The target is an M24 family metallopeptidase, possibly a single domain of it: MYDAVKHAQDAALARVKEGVSCKDVHNLVCDLFEDRGYETIRKGGKKGFLHSTGHGIGLNVHENPRVGDNDYVLKKGNVITIEPGLYEPGVGGVRLEDMVLVLKNGCENLTRFEKQLVLKPL

The starting binder is a nanobody (VHH), numbered sequentially along the chain: EVQLVESGGGLVQPGGSLRLSCAASGFTFSDYDMAWFRQAPGKEREFVAESMVIGLVGYGASVVGRFTMSRDDSKNTVYLQMNSLRAEDTAVYYCAAIREGGSLHFPDYWGQGTLVTVSS

Backbone model:
Amino acid sequence: MYDAVKHAQDAALARVKEGVSCKDVHNLVCDLFEDRGYETIRKGGKKGFLHSTGHGIGLNVHENPRVGDNDYVLKKGNVITIEPGLYEPGVGGVRLEDMVLVLKNGCENLTRFEKQLVLKPL
Amino acid sequence: EVQLVESGGGLVQPGGSLRLSCAASGFTFSDYDMAWFRQAPGKEREFVAESMVIGLVGYGASVVGRFTMSRDDSKNTVYLQMNSLRAEDTAVYYCAAIREGGSLHFPDYWGQGTLVTVSS
Repeated sequence: MYDAVKHAQDAALARVKEGVSCKDVHNLVCDLFEDRGYETIRKGGKKGFLHSTGHGIGLNVHENPRVGDNDYVLKKGNVITIEPGLYEPGVGGVRLEDMVLVLKNGCENLTRFEKQLVLKPL
Repeated sequence: EVQLVESGGGLVQPGGSLRLSCAASGFTFSDYDMAWFRQAPGKEREFVAESMVIGLVGYGASVVGRFTMSRDDSKNTVYLQMNSLRAEDTAVYYCAAIREGGSLHFPDYWGQGTLVTVSS
């Protein structure tokens, strides 16, 4: 479970740059999880990857993109999270979250908080 | 109208315990992940704990092992048991509700917050 989330996060981070749509990043993550036999939010079930890949954090409050199923095109200067996760009811879950600055040709990792969240059954 | 109402904050000595409650109304509680966040003066809001609808719970690294989140669907209420409190736990604590498939960092609803002060 952790290895799948780490792999998807690394792939998403490598895709992030100006001109890439939020949908492209999100679908990449969903495709990688589905290729490993996990369900994603595209199926609408209660296990697997159950949320958007990330969201925007900006000084300009008029735009705050979700890194999910939408056509927003990333721009240099956007600050976004990349936070894939996998969840299995009754077993556990994991989410890795990074915060990055979108650049013309890639991104810069800004994460200064604990990126890993482990979830367990109640 | 959606409401999230936190309670149980107060002044406590280091090493002490507090139990926070958040009563929810105005939405279908079983459709929402619930979370606790906190914000100390002059600092960014920090994730504390999340209880997912699917029965999983997770904690921020700074509180794991000391805080326990629980959820009572029959009362539309979540709780945060805070043990072994430290001065750095001083903050306003917020309850939040996140629709399934939503983002933890963009909850659909926030509470007003309850102040916890840990001071000798």

All structures and outcomes below are computed predictions, and none has been measured.

## Design 1: F106D

Phe106, in the binder's CDR3, rests against target His55. The F106D variant is predicted to bind about as strongly as the starting design, which remains the current lead. Aspartate keeps the His55 contact, suggesting that an aromatic ring is unnecessary here.

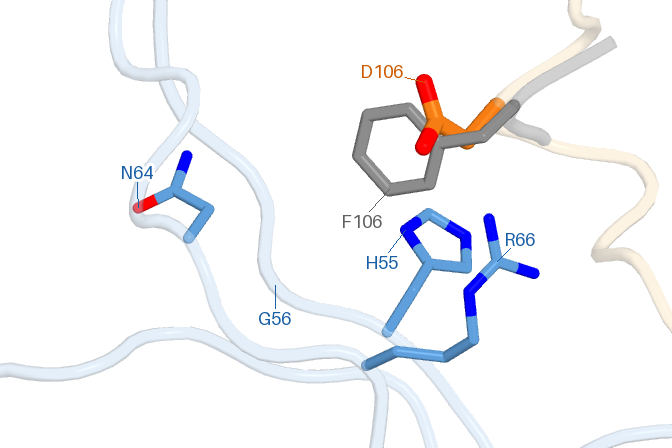
F106D near target His55 and Arg66, with the old side chain gray, the new one orange and target residues blue. Throughout, dashed lines are the polar contacts of just the one model drawn; the text follows the consensus of the predictions, so the two can differ.

## Design 2: V57A, Y59W, G101Y

In CDR2, Val57 forms a backbone hydrogen bond with target Lys120 and leans on Leu122, while Tyr59 grazes Leu117 and Val118. Gly101 in CDR3 lightly touches target Leu50, His51, Ser52 and Arg66. Together, these replacements are predicted to make a looser binder than the current lead. The variant cannot be placed reliably on the target. Lost packing and added bulk are both plausible causes.

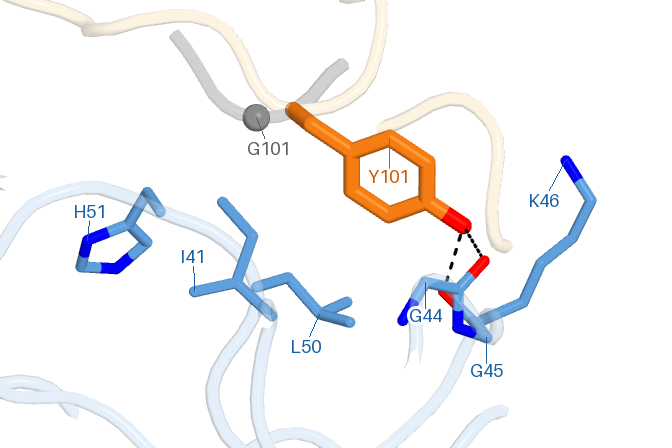
G101Y near target Lys46, Leu50 and His51.

## Design 3: E50D, G55P, F106T

Binder Glu50 forms a salt bridge with target Arg95, Gly55 makes a backbone hydrogen bond with Leu122, and Phe106 contacts His55. The complex bearing these replacements is predicted to be much looser than with the current lead, and its geometry is uncertain. Aspartate has a shorter reach than glutamate, and proline restricts the backbone and lacks an amide hydrogen. Either could matter, but no replacement can be singled out.

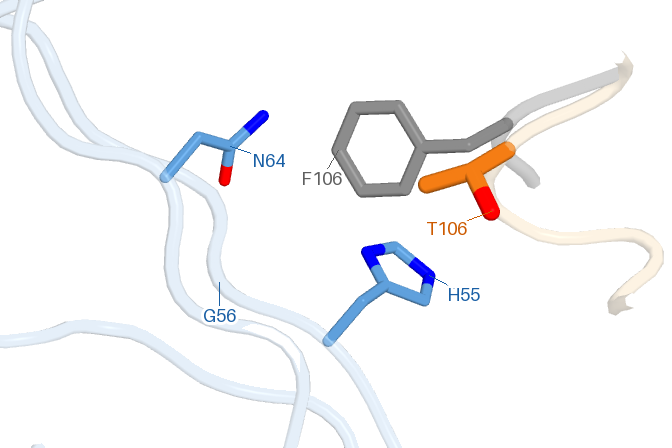
F106T near target His55, with the variant laid onto the earlier design's pose.

## Design 4: V57Q

Binder Val57 pairs its backbone with target Lys120 and sets its side chain against Leu122. The predicted outcome of V57Q is a large loss of binding, with no dependable docked arrangement. Glutamine can make the same backbone bond in principle, so the side chain probably matters. Valine favors an extended backbone and offers a compact hydrophobic surface, both useful beside a target strand.

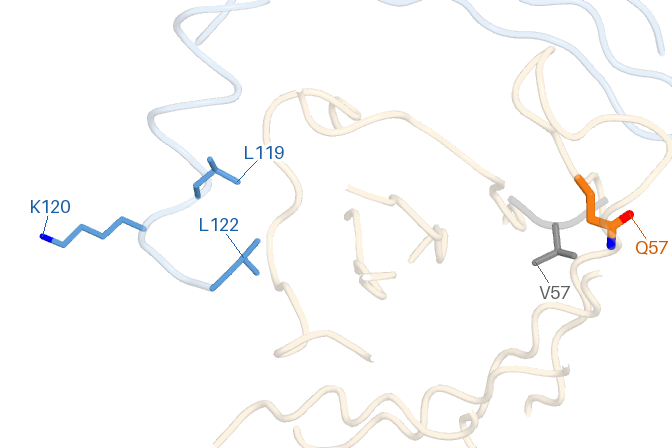
V57Q near target Leu119, Lys120 and Leu122.

## Design 5: L104P

Leu104 in CDR3 makes only glancing contact with target Arg95. Introduced into this binder, L104P is a predicted improvement for binding, and the variant becomes the current lead.

Pro104 nestles against target His51, Glu83 and Arg95, and its backbone hydrogen bonds to His55. Binder Ser103 gains a hydrogen bond to target Ser52, although His105 no longer lies snugly against Glu97. Proline's ring limits backbone rotation and may hold the loop in a shape that fits this surface.

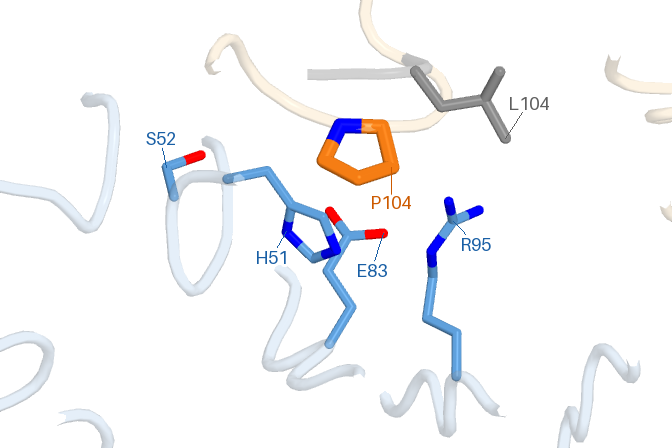
L104P near target His51, Ser52, Glu83 and Arg95.

## Design 6: E50D, Y59H, P104A

Binder Glu50 pairs with target Arg95, Tyr59 skims Leu117 and Val118, and Pro104 sits against His51, Glu83 and Arg95. This variant is expected to bind far less strongly than the current lead. No clear binding mode emerges. Shortening the acid and removing the proline ring could each disturb the fit around target Arg95, though their effects cannot be separated from that of Y59H.

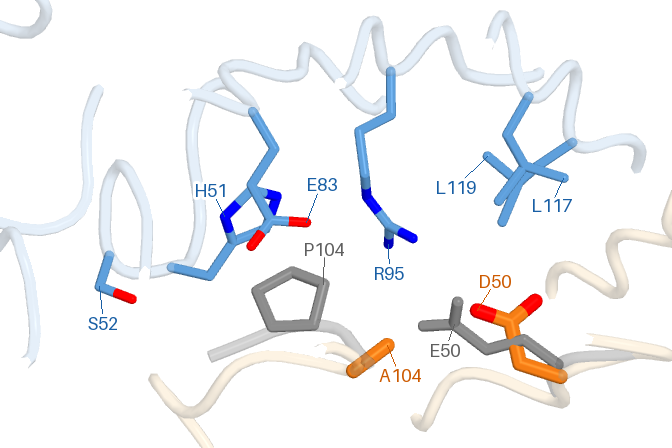
P104A and E50D near target His51, Glu83 and Arg95, with the variant laid onto the earlier design's pose.

## Design 7: L56Y

Leu56 in CDR2 lies among target Tyr87, Gly92, Leu119, Lys120 and Pro121. L56Y is predicted to make a much looser binder than the current lead, and the variant's position on the target is unresolved. This largely nonpolar recess probably accommodates leucine better than a long, rigid ring tipped with a hydroxyl.

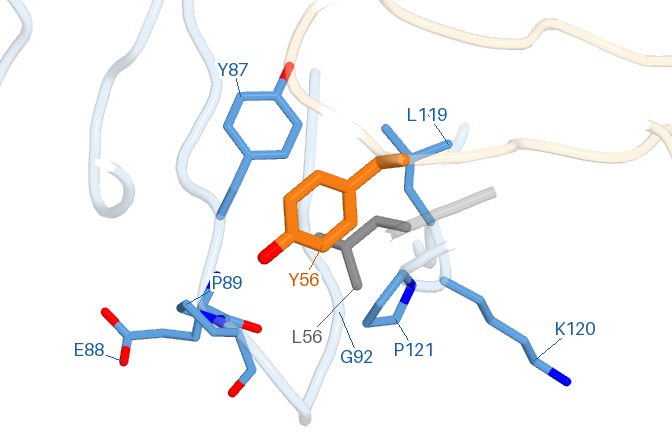
L56Y near target Tyr87, Gly92, Leu119 and Pro121.

## Design 8: S103A, H105Y, F106D

In CDR3, Ser103 hydrogen bonds to target Ser52 and Arg66 and touches His55. His105 hydrogen bonds to Glu97, and Phe106 rests on His55. The modelled complex with these replacements is much tighter than with the current lead, so this design takes its place.

Ala103 lies against target His55 and Arg66. Tyr105 spreads across Glu83, Arg95 and Glu97 and hydrogen bonds to Arg95. Asp106 retains His55 and engages Arg66 through a salt bridge and a backbone hydrogen bond. Elsewhere, binder Asp108 also pairs with Arg66, and Gly101 bonds to the Ser52 backbone. On the other side of the balance, binder Arg99 brings a like charge near Arg66, Ile54 loses target Tyr87, and Pro104 loses Glu83.

The broader ring and the charge pairing probably both help. F106D alone was neutral in the starting design, so any benefit from it appears to depend on the surrounding loop.

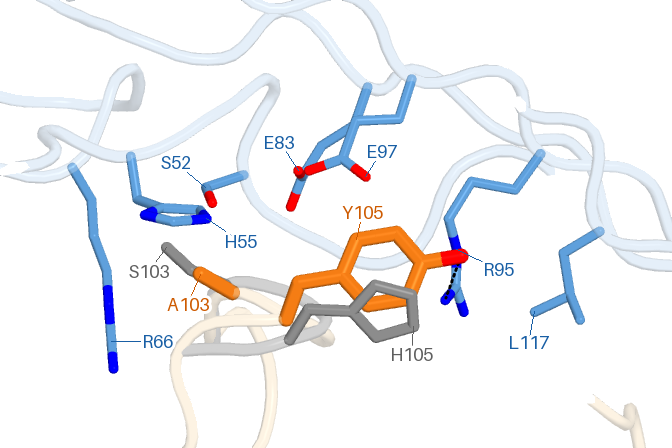
S103A and H105Y near target His55, Arg66, Glu83, Arg95 and Glu97.

## Design 9: R99F, G102K, D106S

Binder Arg99 is close to target Arg66, Gly102 hydrogen bonds through its backbone to Ser52, and Asp106 contacts His55 and pairs with Arg66. The predicted outcome of these replacements is a large loss of binding.

Phe99 finds no lasting contact, Lys102 only brushes target His51 and Ser52, and Ser106 keeps just His55. Binder Ala103 and Asp108 also lose Arg66. Some packing is gained, including Ile54 on target Tyr87 and Pro104 on Glu83, but the lost polar bonds seem to outweigh both this and the removal of a repulsive charge.

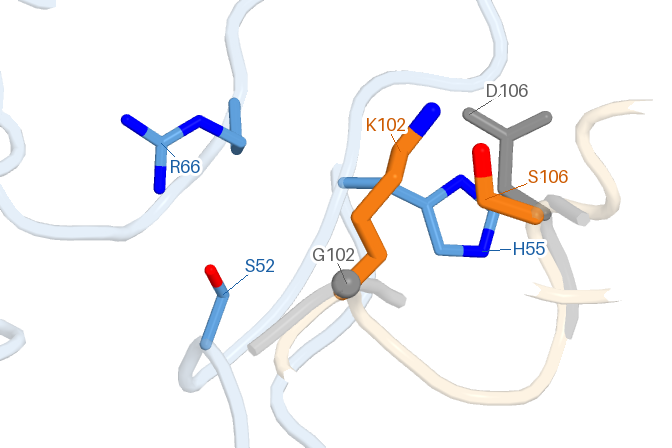
G102K and D106S near target Ser52, His55 and Arg66.

## Design 10: I54L

Ile54 in CDR2 touches target Lys46, Leu50 and Pro89. Introduced into the current lead, I54L is a predicted setback for binding. Leucine keeps Leu50 and Pro89 but exchanges Lys46 for Tyr87. The two side chains are isomers, so shape is the likely cause, though the contacts alone do not explain the preference.

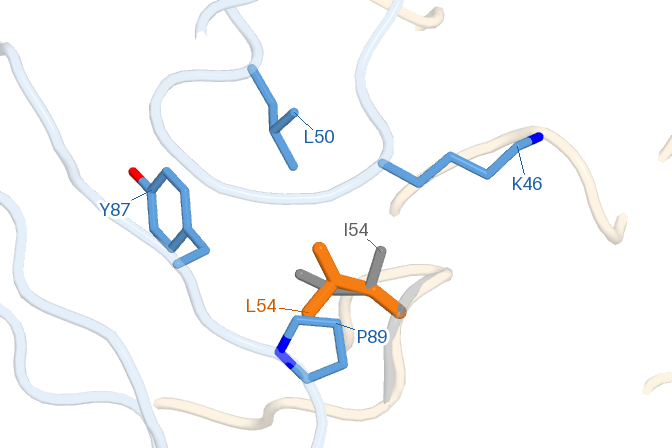
I54L near target Lys46, Leu50, Tyr87 and Pro89.

## Design 11: L56F, A103S, Y105F

Binder Leu56 occupies the recess by target Tyr87 and Leu119. Ala103 touches His55 and Arg66, while Tyr105 covers Glu83, Arg95 and Glu97 and hydrogen bonds to Arg95. This variant is predicted to bind far less strongly than the current lead, and it has no well-defined placement. Position 105 loses its hydroxyl, and position 56 again receives a ring. The latter echoes L56Y, although the other replacements may contribute.

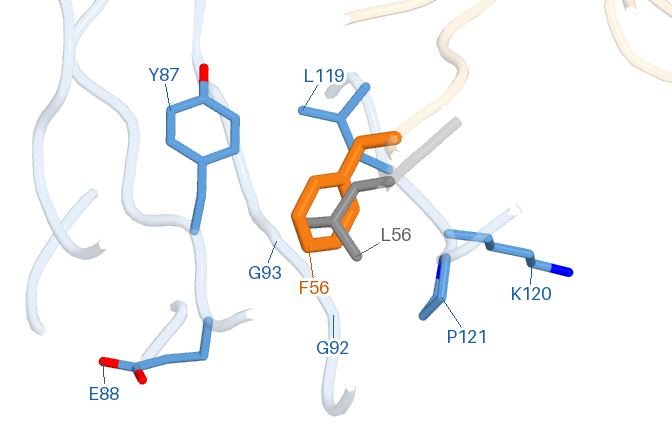
L56F near target Tyr87, Gly92, Leu119 and Pro121.

## Design 12: G58W, Y59L, P104N

Binder Gly58 and Tyr59 lie lightly along target Leu117 and Val118, with Gly58 also reaching Leu119. Pro104 contacts His51 and Arg95. These replacements are expected to make a much looser binder than the current lead. The docking is too uncertain to assign contacts. Tryptophan may find no room beside the target strand, and asparagine gives up proline's restraint on CDR3.

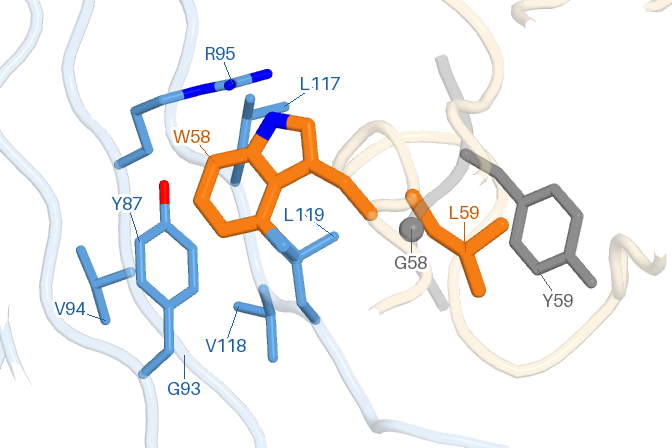
G58W and Y59L near target Arg95, Leu117, Val118 and Leu119.

## Design 13: G58P, P104R, P107G

Binder Gly58 skirts target Leu117 through Leu119, Pro104 rests on His51 and Arg95, and Pro107 grazes Arg66. The complex bearing these replacements is predicted to be far looser than with the current lead, and no trustworthy structure results. Losing both prolines may slacken CDR3, while Arg104 would bring positive charge toward target Arg95. Proline at 58 could also distort CDR2.

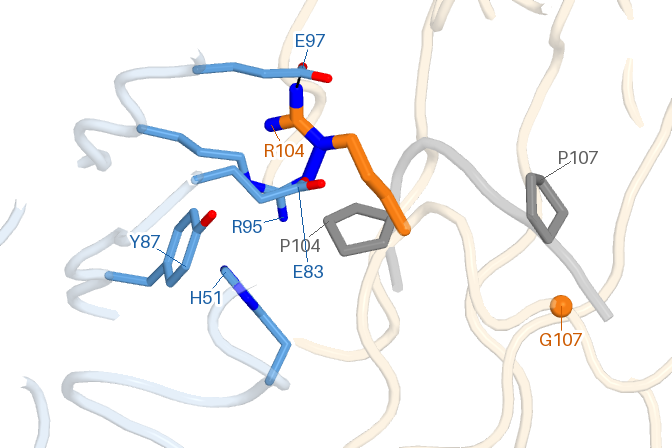
P104R and P107G, with target His51, Glu83, Arg95 and Glu97 drawn.

## Design 14: I54V, G55S, E100D

Binder Ile54 contacts target Lys46, Leu50 and Pro89, Gly55 bonds to the Leu122 backbone, and Glu100 just reaches Lys46. The predicted outcome of these replacements is a loss of binding.

Val54 and Ser55 preserve their predecessors' contacts, while Asp100 has no steady partner. Binder Gly102 loses its bond to the target Ser52 backbone, and Ala103 slips off Arg66. A small shift of CDR3 may be responsible, but which replacement causes it is unclear.

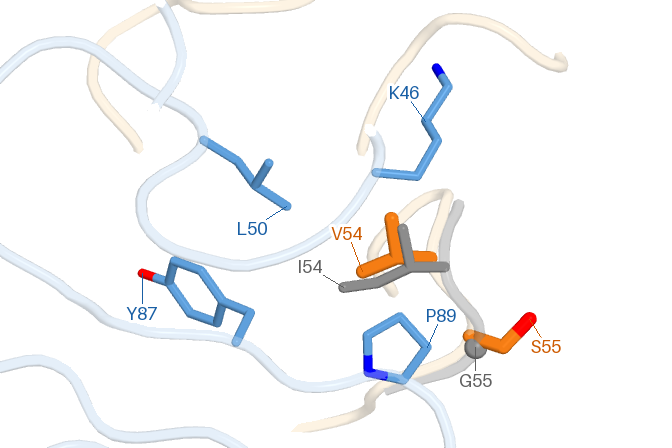
I54V and G55S near target Lys46, Leu50, Tyr87 and Pro89.

## Design 15: G55L, G58N, D108Y

Binder Gly55 hydrogen bonds to target Leu122, Gly58 passes close to Leu117 through Leu119, and Asp108 forms a salt bridge with Arg66. Introduced together, these replacements are a large predicted setback for binding. How the variant would sit is unclear. Tyrosine cannot supply the salt bridge, and replacing both glycines may crowd or strain CDR2.

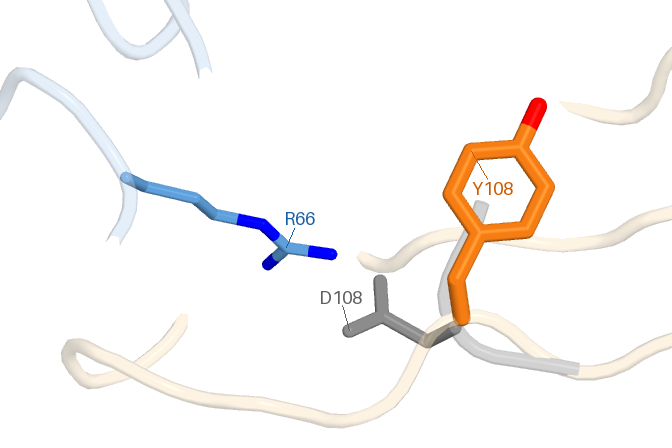
D108Y near target Arg66, with the variant laid onto the earlier design's pose.

## Design 16: P107L

Pro107 in CDR3 has only slight contact with target Arg66. The P107L variant is predicted to bind far less strongly than the current lead.

Leu107 makes no consistent contact, and binder Arg99 now presses against target Arg66. Gly102 loses its bond to the Ser52 backbone, Ala103 leaves Arg66, and Tyr105 loses its hydrogen bond to Arg95. Proline here probably serves by shaping the loop so that its neighbors meet the target.

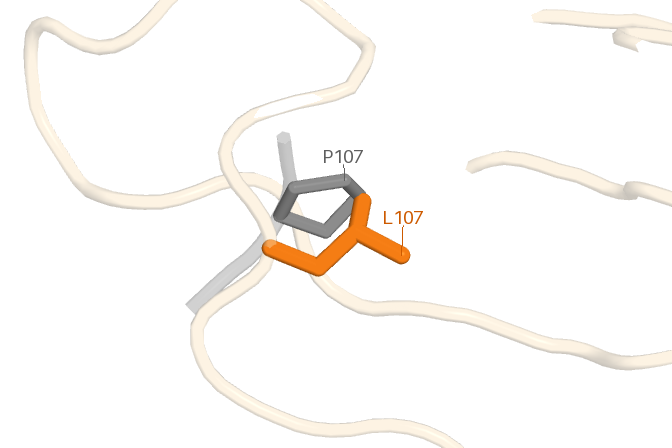
P107L, with no target residue close enough to be drawn.

## What the target asks of a binder

Design 8 is the best overall. It carries S103A, L104P, H105Y and F106D and is predicted, with a confidently modelled interface, to bind much more strongly than the starting design.

Its sequence is: EVQLVESGGGLVQPGGSLRLSCAASGFTFSDYDMAWFRQAPGKEREFVAESMVIGLVGYGASVVGRFTMSRDDSKNTVYLQMNSLRAEDTAVYYCAAIREGGAPYDPDYWGQGTLVTVSS

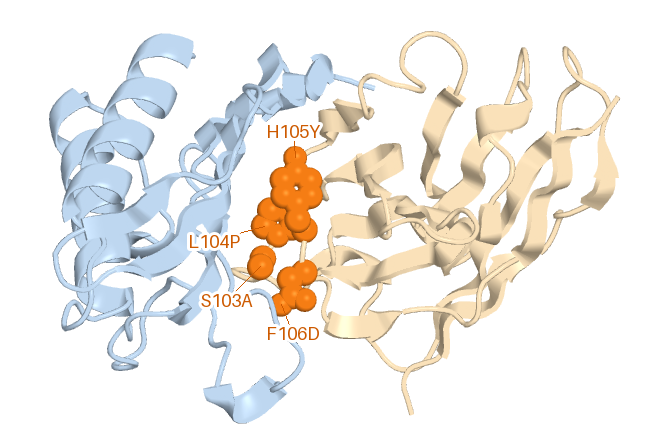
The final complex, with the target pale blue, the binder pale orange and side chains that differ from the start as orange spheres.

In CDR2, the predictions favor aliphatic side chains of particular shapes: Ile54 against target Leu50 and Pro89, Leu56 between Tyr87 and Leu119, and Val57 beside Leu122. Gly55 and Val57 supply backbone hydrogen bonds to the end of the target chain. Binder Glu50 pairs with target Arg95, while Met52 and framework Phe47, neither of which was varied, add hydrophobic contact.

In CDR3, they favor a constrained loop with Pro104 and Pro107. Gly101 and Gly102 bond to target Ser52, a small Ala103 fits against His55 and Arg66, Tyr105 covers Arg95 and Glu97, and the acidic Asp106 and Asp108 pair with Arg66. Much of this arrangement is supported only by combined replacements.

The clearest changes to avoid, each unfavorable alone in the predictions, are leucine at 54 or 107, tyrosine at 56 and glutamine at 57. Combined replacements also caution against shortening Glu50, replacing the loop glycines or Pro104, and removing the acids that face target Arg66.